Biochemist: The target is acylphosphatase, with this sequence: MNSIRVKLSVRGQVQGVGFRYFTRRTAEALCLTGWVRNCADGSVEAVLEGPEEAVSAALDDLRQGPAGGHVDALHCEKEPYRGEFDGFEVRF

The starting minibinder has this one: MTPKEFAKMLTPKERKRAGFHLMLRAARGFKKKIKKERKSAKELKKLIKKEIKGLKKLNKKTGLIDPKILRLARLIFERMAKKELRRQAKQ

Modelled complex:
Amino acid sequence: MNSIRVKLSVRGQVQGVGFRYFTRRTAEALCLTGWVRNCADGSVEAVLEGPEEAVSAALDDLRQGPAGGHVDALHCEKEPYRGEFDGFEVRF
Amino acid sequence: MTPKEFAKMLTPKERKRAGFHLMLRAARGFKKKIKKERKSAKELKKLIKKEIKGLKKLNKKTGLIDPKILRLARLIFERMAKKELRRQAKQ
Repeated sequence: MNSIRVKLSVRGQVQGVGFRYFTRRTAEALCLTGWVRNCADGSVEAVLEGPEEAVSAALDDLRQGPAGGHVDALHCEKEPYRGEFDGFEVRF
Repeated sequence: MTPKEFAKMLTPKERKRAGFHLMLRAARGFKKKIKKERKSAKELKKLIKKEIKGLKKLNKKTGLIDPKILRLARLIFERMAKKELRRQAKQ
């Protein structure tokens, strides 16, 4: 199984609705590493590292989002895998 | 209404998501089990077999845990076990 890294940007009703904590819970349950943060422009940004199949599953779940939010768009770009994270964190 | 009858009322997309969430629940439970009590590599392999058997039983009840979800579950359990063994090695 190949490990990949993706950087994603999520737009919609995604700040103040528990989206960052939803992302952490999903990533942790799929044994993924990386981080998630709110951006000043109202979007949410994250990096996920791990097996391609697990990352793909996480993206599908994130497109649905938590019950209190609404995802209008999720943009995702592959980056070179770095293996640099030990866990998954919410950044402020 | 049985779990299998209820599952048949779901769309294919809803069934896939429901099965995925059952798997996430199992993964969270597995993580708690391996963090709570120190286990050897042999014990972790045995626990993974037991967890997969549990998901197969759940699939017989619901029809929601397809082979793709089972493969993903095994991958996740193995990664969690490897991470736990590395943590133990640092102690």

Structural biologist: All the structures and outcomes here are computed predictions, with no binding measurements behind them.

Biochemist: What does the binder mutation L72R do?

Structural biologist: Predicted affinity is far lower than for the start. Leu72, on the binder's fourth helix, rests against the target's Glu53 and Ala54, and with arginine there is no confident placement of the binder. A nearby glutamate might seem to invite a positive charge, but the site appears to prefer compact, nonpolar packing.

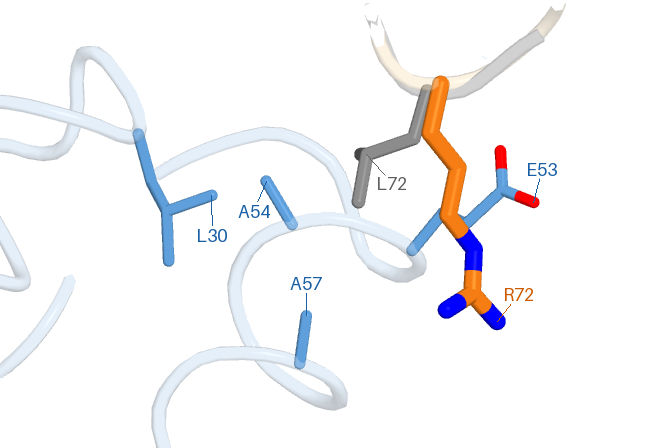
L72R overlaid on the earlier pose, with the old side chain gray, the new one orange, and target Leu30, Glu53, Ala54 and Ala57 blue. Dashes in these pictures mark polar contacts in a single prediction; the text goes by what most predictions agree on, which may be fewer bonds.

Biochemist: How does R28K fare?

Structural biologist: It ranks far worse. Arg28, on the binder's second helix, lies against target Ala29, close to the like charge of target Arg25. Lysine keeps that charge but lacks the flat guanidinium group, and the complex becomes uncertain. Arginine's shape or hydrogen bonding may be what counts.

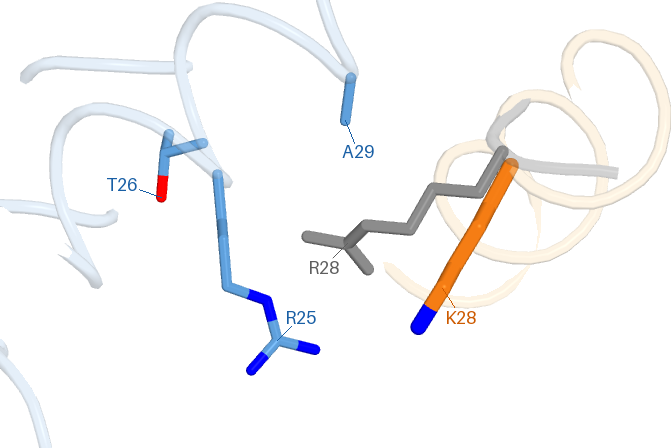
R28K beside target Arg25, Thr26 and Ala29.

Biochemist: And F20D, on the same helix?

Structural biologist: Predicted binding is much weaker. The binder's Phe20 spreads its ring across target Leu30, Ala57 and Asp61, whereas the aspartate candidate has no reliable pose. It probably suffers both from losing that nonpolar cover and from putting a negative charge beside Asp61.

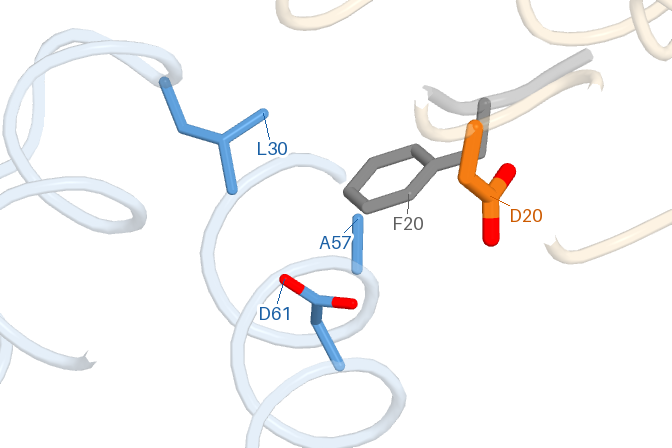
F20D superimposed on the earlier pose, with target Leu30, Ala57 and Asp61.

Biochemist: What about an aromatic ring at binder position 28, with R28Y?

Structural biologist: This candidate ranks far below the start. The arginine's contact with target Ala29 gives way to an arrangement too uncertain to read. Tyrosine is flat, like guanidinium, so flatness alone seems insufficient.

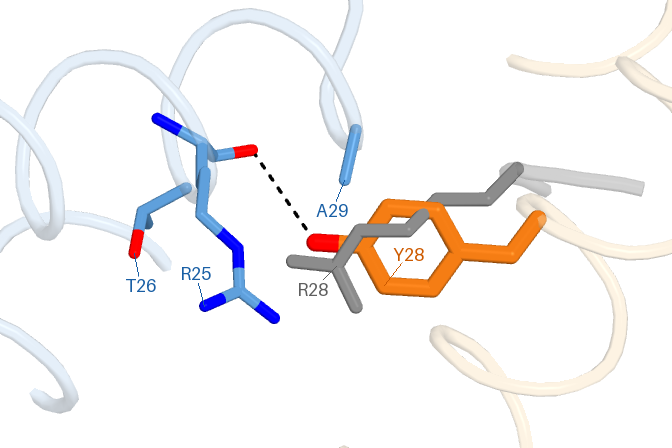
R28Y with target Arg25, Thr26 and Ala29.

Biochemist: What happens with L75N?

Structural biologist: Predicted affinity is much lower. Leu75, on the binder's fourth helix, sits against target Met1 and Pro51, and with asparagine the binder finds no convincing position. A short polar amide is probably a poor partner for those nonpolar side chains, since it must shed water for little return.

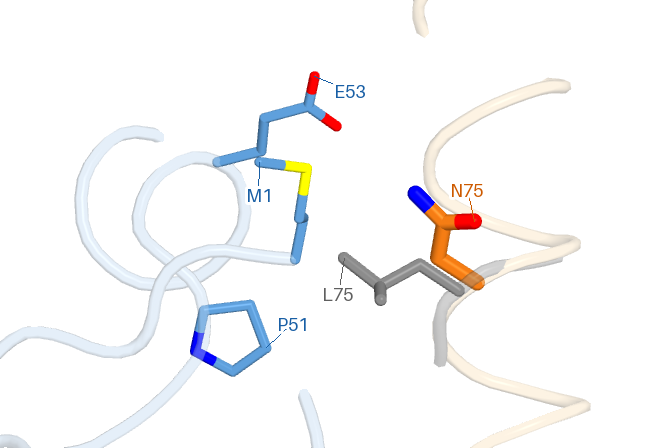
L75N near target Met1, Pro51 and Glu53.

Biochemist: How does R28M compare?

Structural biologist: It ranks far worse, so the start remains the running best. Methionine touches target Ala29 as arginine does, and it removes the like charge near target Arg25, so these contacts don't explain the loss. Taken with lysine and tyrosine, it suggests a need for something particular to arginine.

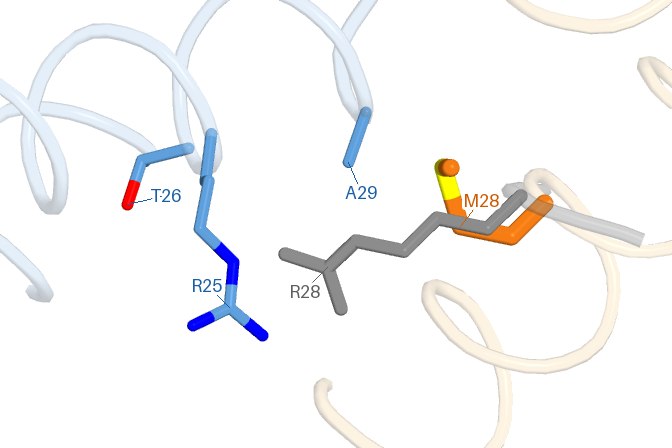
R28M next to target Arg25, Thr26 and Ala29.

Biochemist: What does R79Q give?

Structural biologist: Predicted binding is stronger, and this becomes the running best. Arg79, on the binder's fourth helix, contacts target Cys31 and Pro51 and hydrogen-bonds to the Cys31 backbone. Glutamine gives up that bond but keeps the packing and extends it to target Met1. Elsewhere, the binder's Arg17 gains hydrogen bonds to the backbones of target Asp61 and Gly65. A shorter, neutral side chain may let the whole binder settle more favorably.

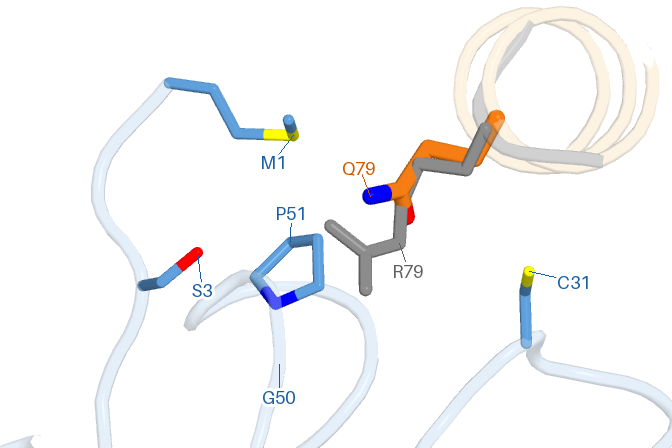
R79Q among target Met1, Ser3, Cys31, Gly50 and Pro51.

Biochemist: With R79Q carried forward, what does I76L do?

Structural biologist: Predicted affinity falls a long way. Ile76, also on the binder's fourth helix, touches target Leu30. Leucine reaches both Leu30 and Cys31, but binder Gln79 loses its contact with that cysteine, and binder Met80 comes off target Ala29. Moving the side chain's branch outward seems to displace its neighbors.

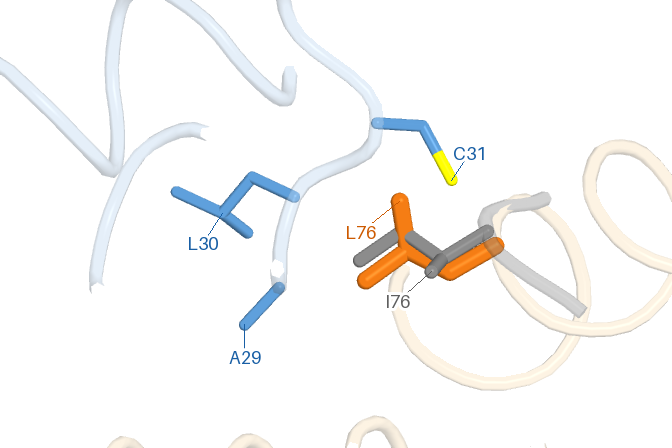
I76L facing target Ala29, Leu30 and Cys31.

Biochemist: And L75V?

Structural biologist: It ranks much worse than the running best. Valine keeps leucine's contact with target Pro51 but misses Met1. The binder also loses Arg17's hydrogen bonds to the target backbone and Met80's packing against target Ala29. Position 75 apparently needs leucine's reach as well as its nonpolar character.

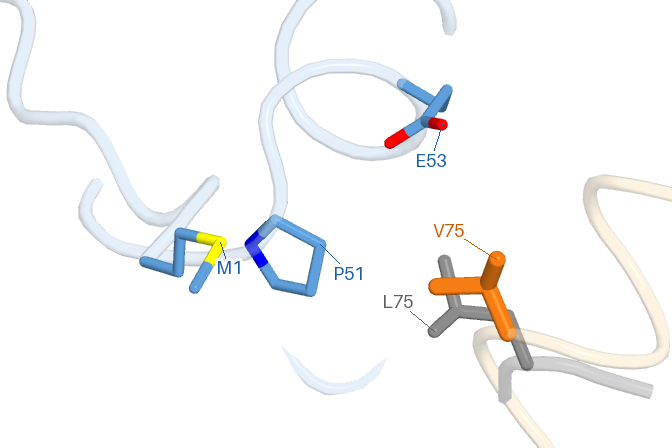
L75V with target Met1, Pro51 and Glu53.

Biochemist: What is the effect of F20Y?

Structural biologist: Predicted binding is far weaker. Phenylalanine fits against target Leu30, Ala57 and Asp61, while tyrosine leaves the docking unresolved. The only addition is a hydroxyl, which may be hard to accommodate without shifting the ring.

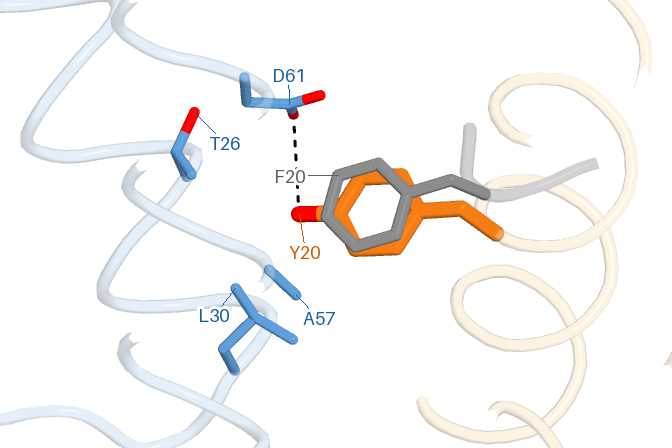
F20Y near target Thr26, Leu30, Ala57 and Asp61.

Biochemist: How about Q79N?

Structural biologist: That candidate ranks far worse. The binder's Gln79 touches target Met1, Cys31 and Pro51, and asparagine yields no trustworthy complex. It carries the same amide on a chain one carbon shorter, so glutamine's advantage probably depends on length and not simply on being neutral.

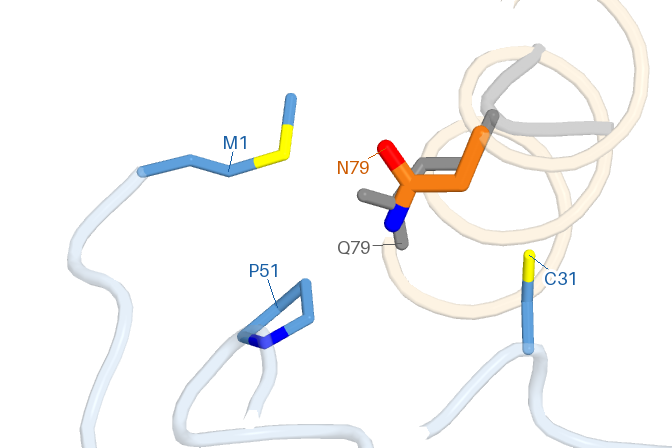
Q79N beside target Met1, Cys31 and Pro51.

Biochemist: Where does F20A land?

Structural biologist: Its predicted affinity is much lower, and the binder cannot be placed with confidence. A methyl group presumably cannot cover the surface that the ring occupies on target Leu30, Ala57 and Asp61. Alanine favors helices, but that doesn't appear to compensate.

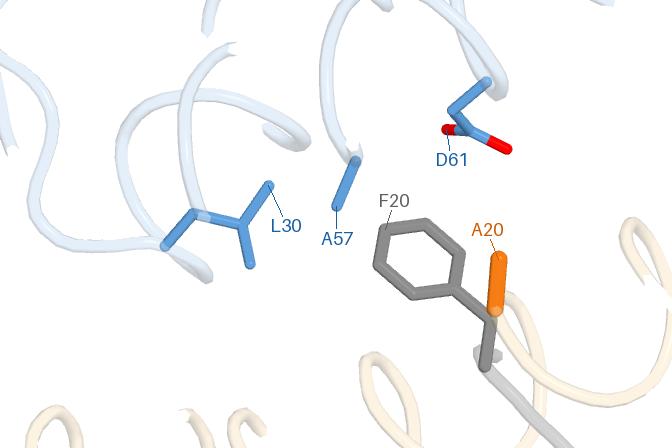
F20A opposite target Leu30, Ala57 and Asp61.

Biochemist: What about I76V?

Structural biologist: It ranks better and joins R79Q in the running best. Valine touches target Leu30 just as isoleucine does, so the contacts don't account for the gain. Both branch close to the backbone, unlike leucine, and valine is the smallest of them, which may suit a tight space.

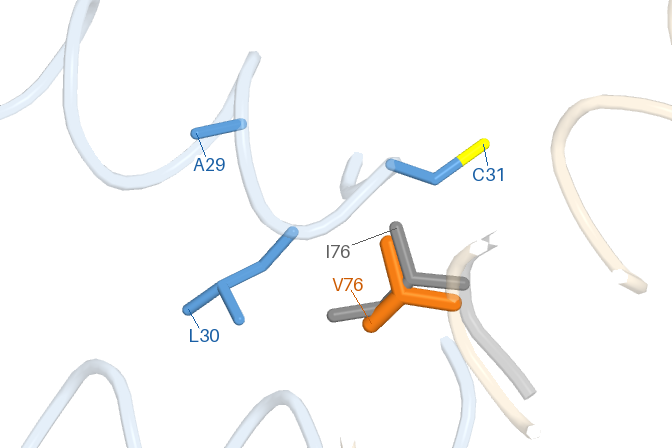
I76V facing target Ala29, Leu30 and Cys31.

Biochemist: On the I76V/R79Q background, what does H21Y do?

Structural biologist: Predicted affinity is about the same, so the running best keeps histidine. His21, on the binder's second helix, hydrogen-bonds to target Asp61. Tyrosine makes that bond too and adds packing against the same residue. The shared hydrogen bond may matter more than the extra contact.

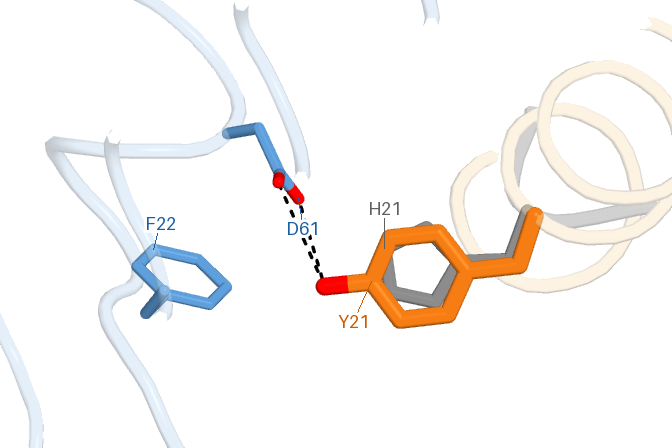
H21Y with target Phe22 and Asp61.

Biochemist: And A27W?

Structural biologist: Predicted binding is much weaker. Ala27, on the binder's second helix, only grazes target Ala29, and with tryptophan no dependable pose emerges. A light contact need not mean spare room, and the bulky indole probably crowds the interface.

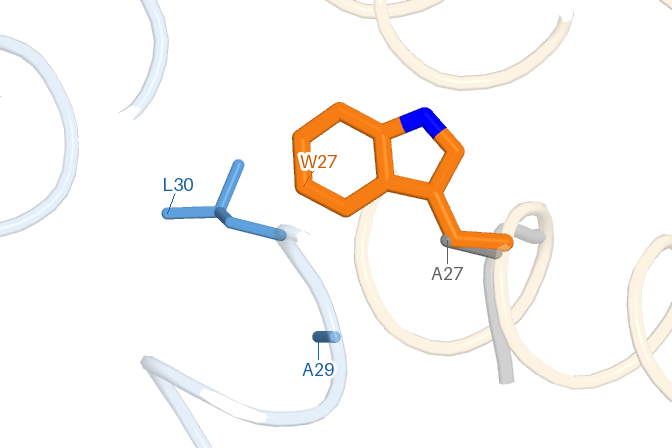
A27W near target Ala29 and Leu30.

Biochemist: How does F20V turn out?

Structural biologist: It ranks far worse. Of the ring's target partners, valine retains Ala57 and loses Leu30 and Asp61. New contacts appear: binder Lys16 and Lys31 form salt bridges with target Asp60 and Glu28, respectively, and binder Leu24 meets target Asp61. However, binder Arg17 loses its salt bridge to Asp61 and its bonds to the target backbone. The interface seems to rearrange around the missing ring without making up for it.

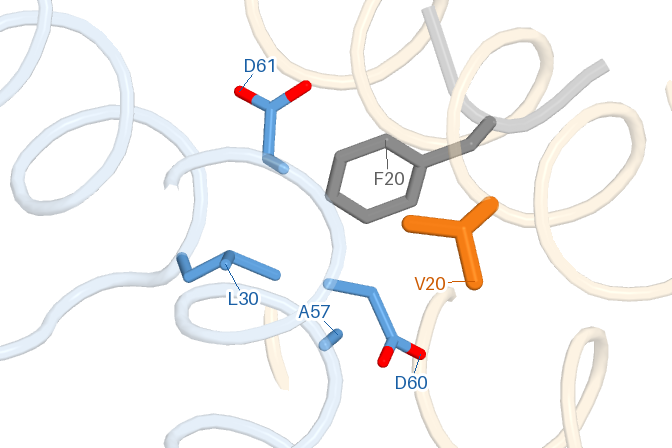
F20V with target Leu30, Ala57, Asp60 and Asp61.

Biochemist: What does F20Y do now that the binder carries Val76?

Structural biologist: Predicted affinity is again far lower, though this time there is a pose to read. Tyrosine touches target Asp61 and hydrogen-bonds to it, but gives up phenylalanine's contacts with Leu30 and Ala57. Binder His21 loses its bond to Asp61, and binder Arg17 loses its bonds to the target backbone. The hydroxyl may draw the ring off the nonpolar patch and disturb the aspartate's other partners.

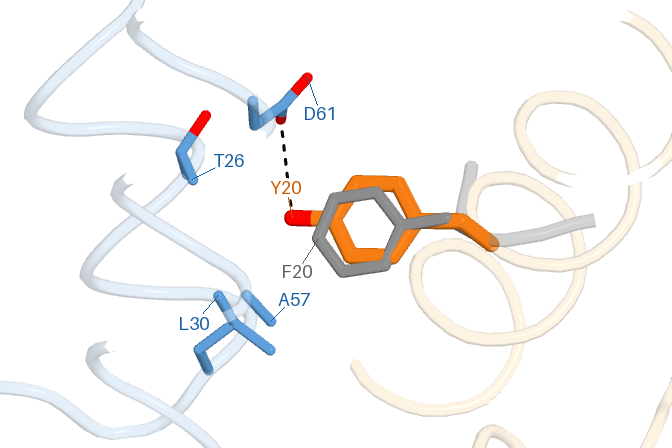
F20Y in the Val76 binder, near target Thr26, Leu30, Ala57 and Asp61.

Biochemist: What happens with M23I?

Structural biologist: It ranks much worse. Met23, on the binder's second helix, makes only glancing contact with target Leu30, yet isoleucine leaves the binding mode uncertain. So slight a contact hardly explains this, though a branched side chain may fit the helix less well than flexible methionine.

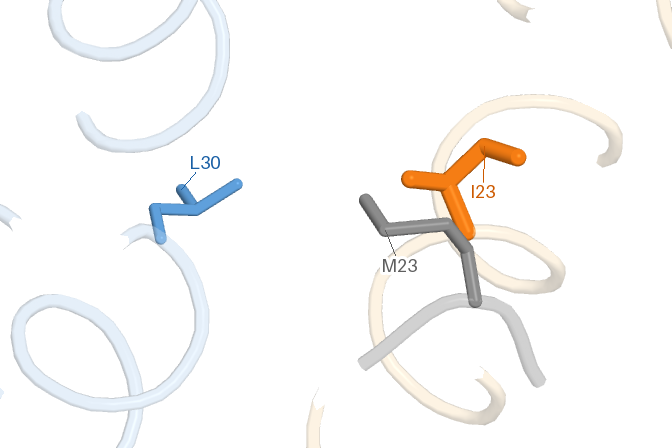
M23I beside target Leu30.

Biochemist: Which candidate is best overall?

Structural biologist: The I76V/R79Q binder, which ranks far better than the start and has a confidently predicted interface. Its sequence is: MTPKEFAKMLTPKERKRAGFHLMLRAARGFKKKIKKERKSAKELKKLIKKEIKGLKKLNKKTGLIDPKILRLARLVFEQMAKKELRRQAKQ

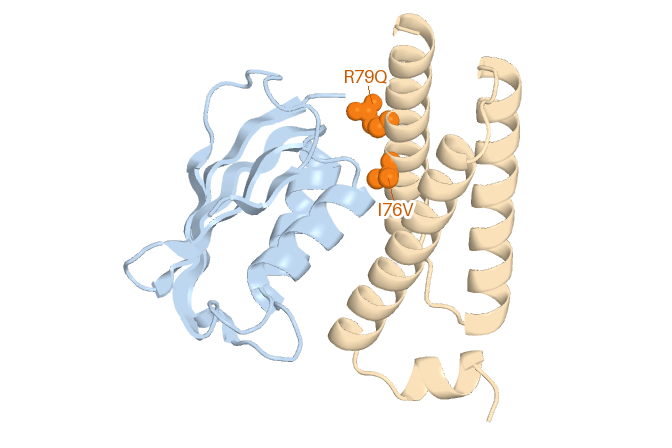
The whole final complex, with the target pale blue, the binder pale orange, and the I76V/R79Q side chains as orange spheres.

Biochemist: So what does this target want from a binder?

Structural biologist: The predictions favor closely fitted nonpolar packing around target Ala29, Leu30 and Cys31, supplied by the binder's second and fourth helices. On the second, phenylalanine is preferred at position 20 over aspartate, alanine, valine and tyrosine, with Leu24 alongside. Polar contacts flank them: binder Arg17 and His21 engage target Asp61. In the final complex, binder Arg28 also hydrogen-bonds to the backbone of target Arg25, which may explain why arginine is favored despite the like charge.

On the binder's fourth helix, the predictions favor leucines at 72 and 75, a small branched valine at 76, and a neutral glutamine at 79 long enough to meet target Met1, Cys31 and Pro51. Binder Met80 adds packing, and binder Lys83 bonds to the backbone of target Asp86.

They disfavor charged or polar replacements for binder Phe20, Leu72 and Leu75, great bulk at 27, and isoleucine at 23. Even conservative mutations deserve caution, because a contact gained locally can come with contacts lost across the interface.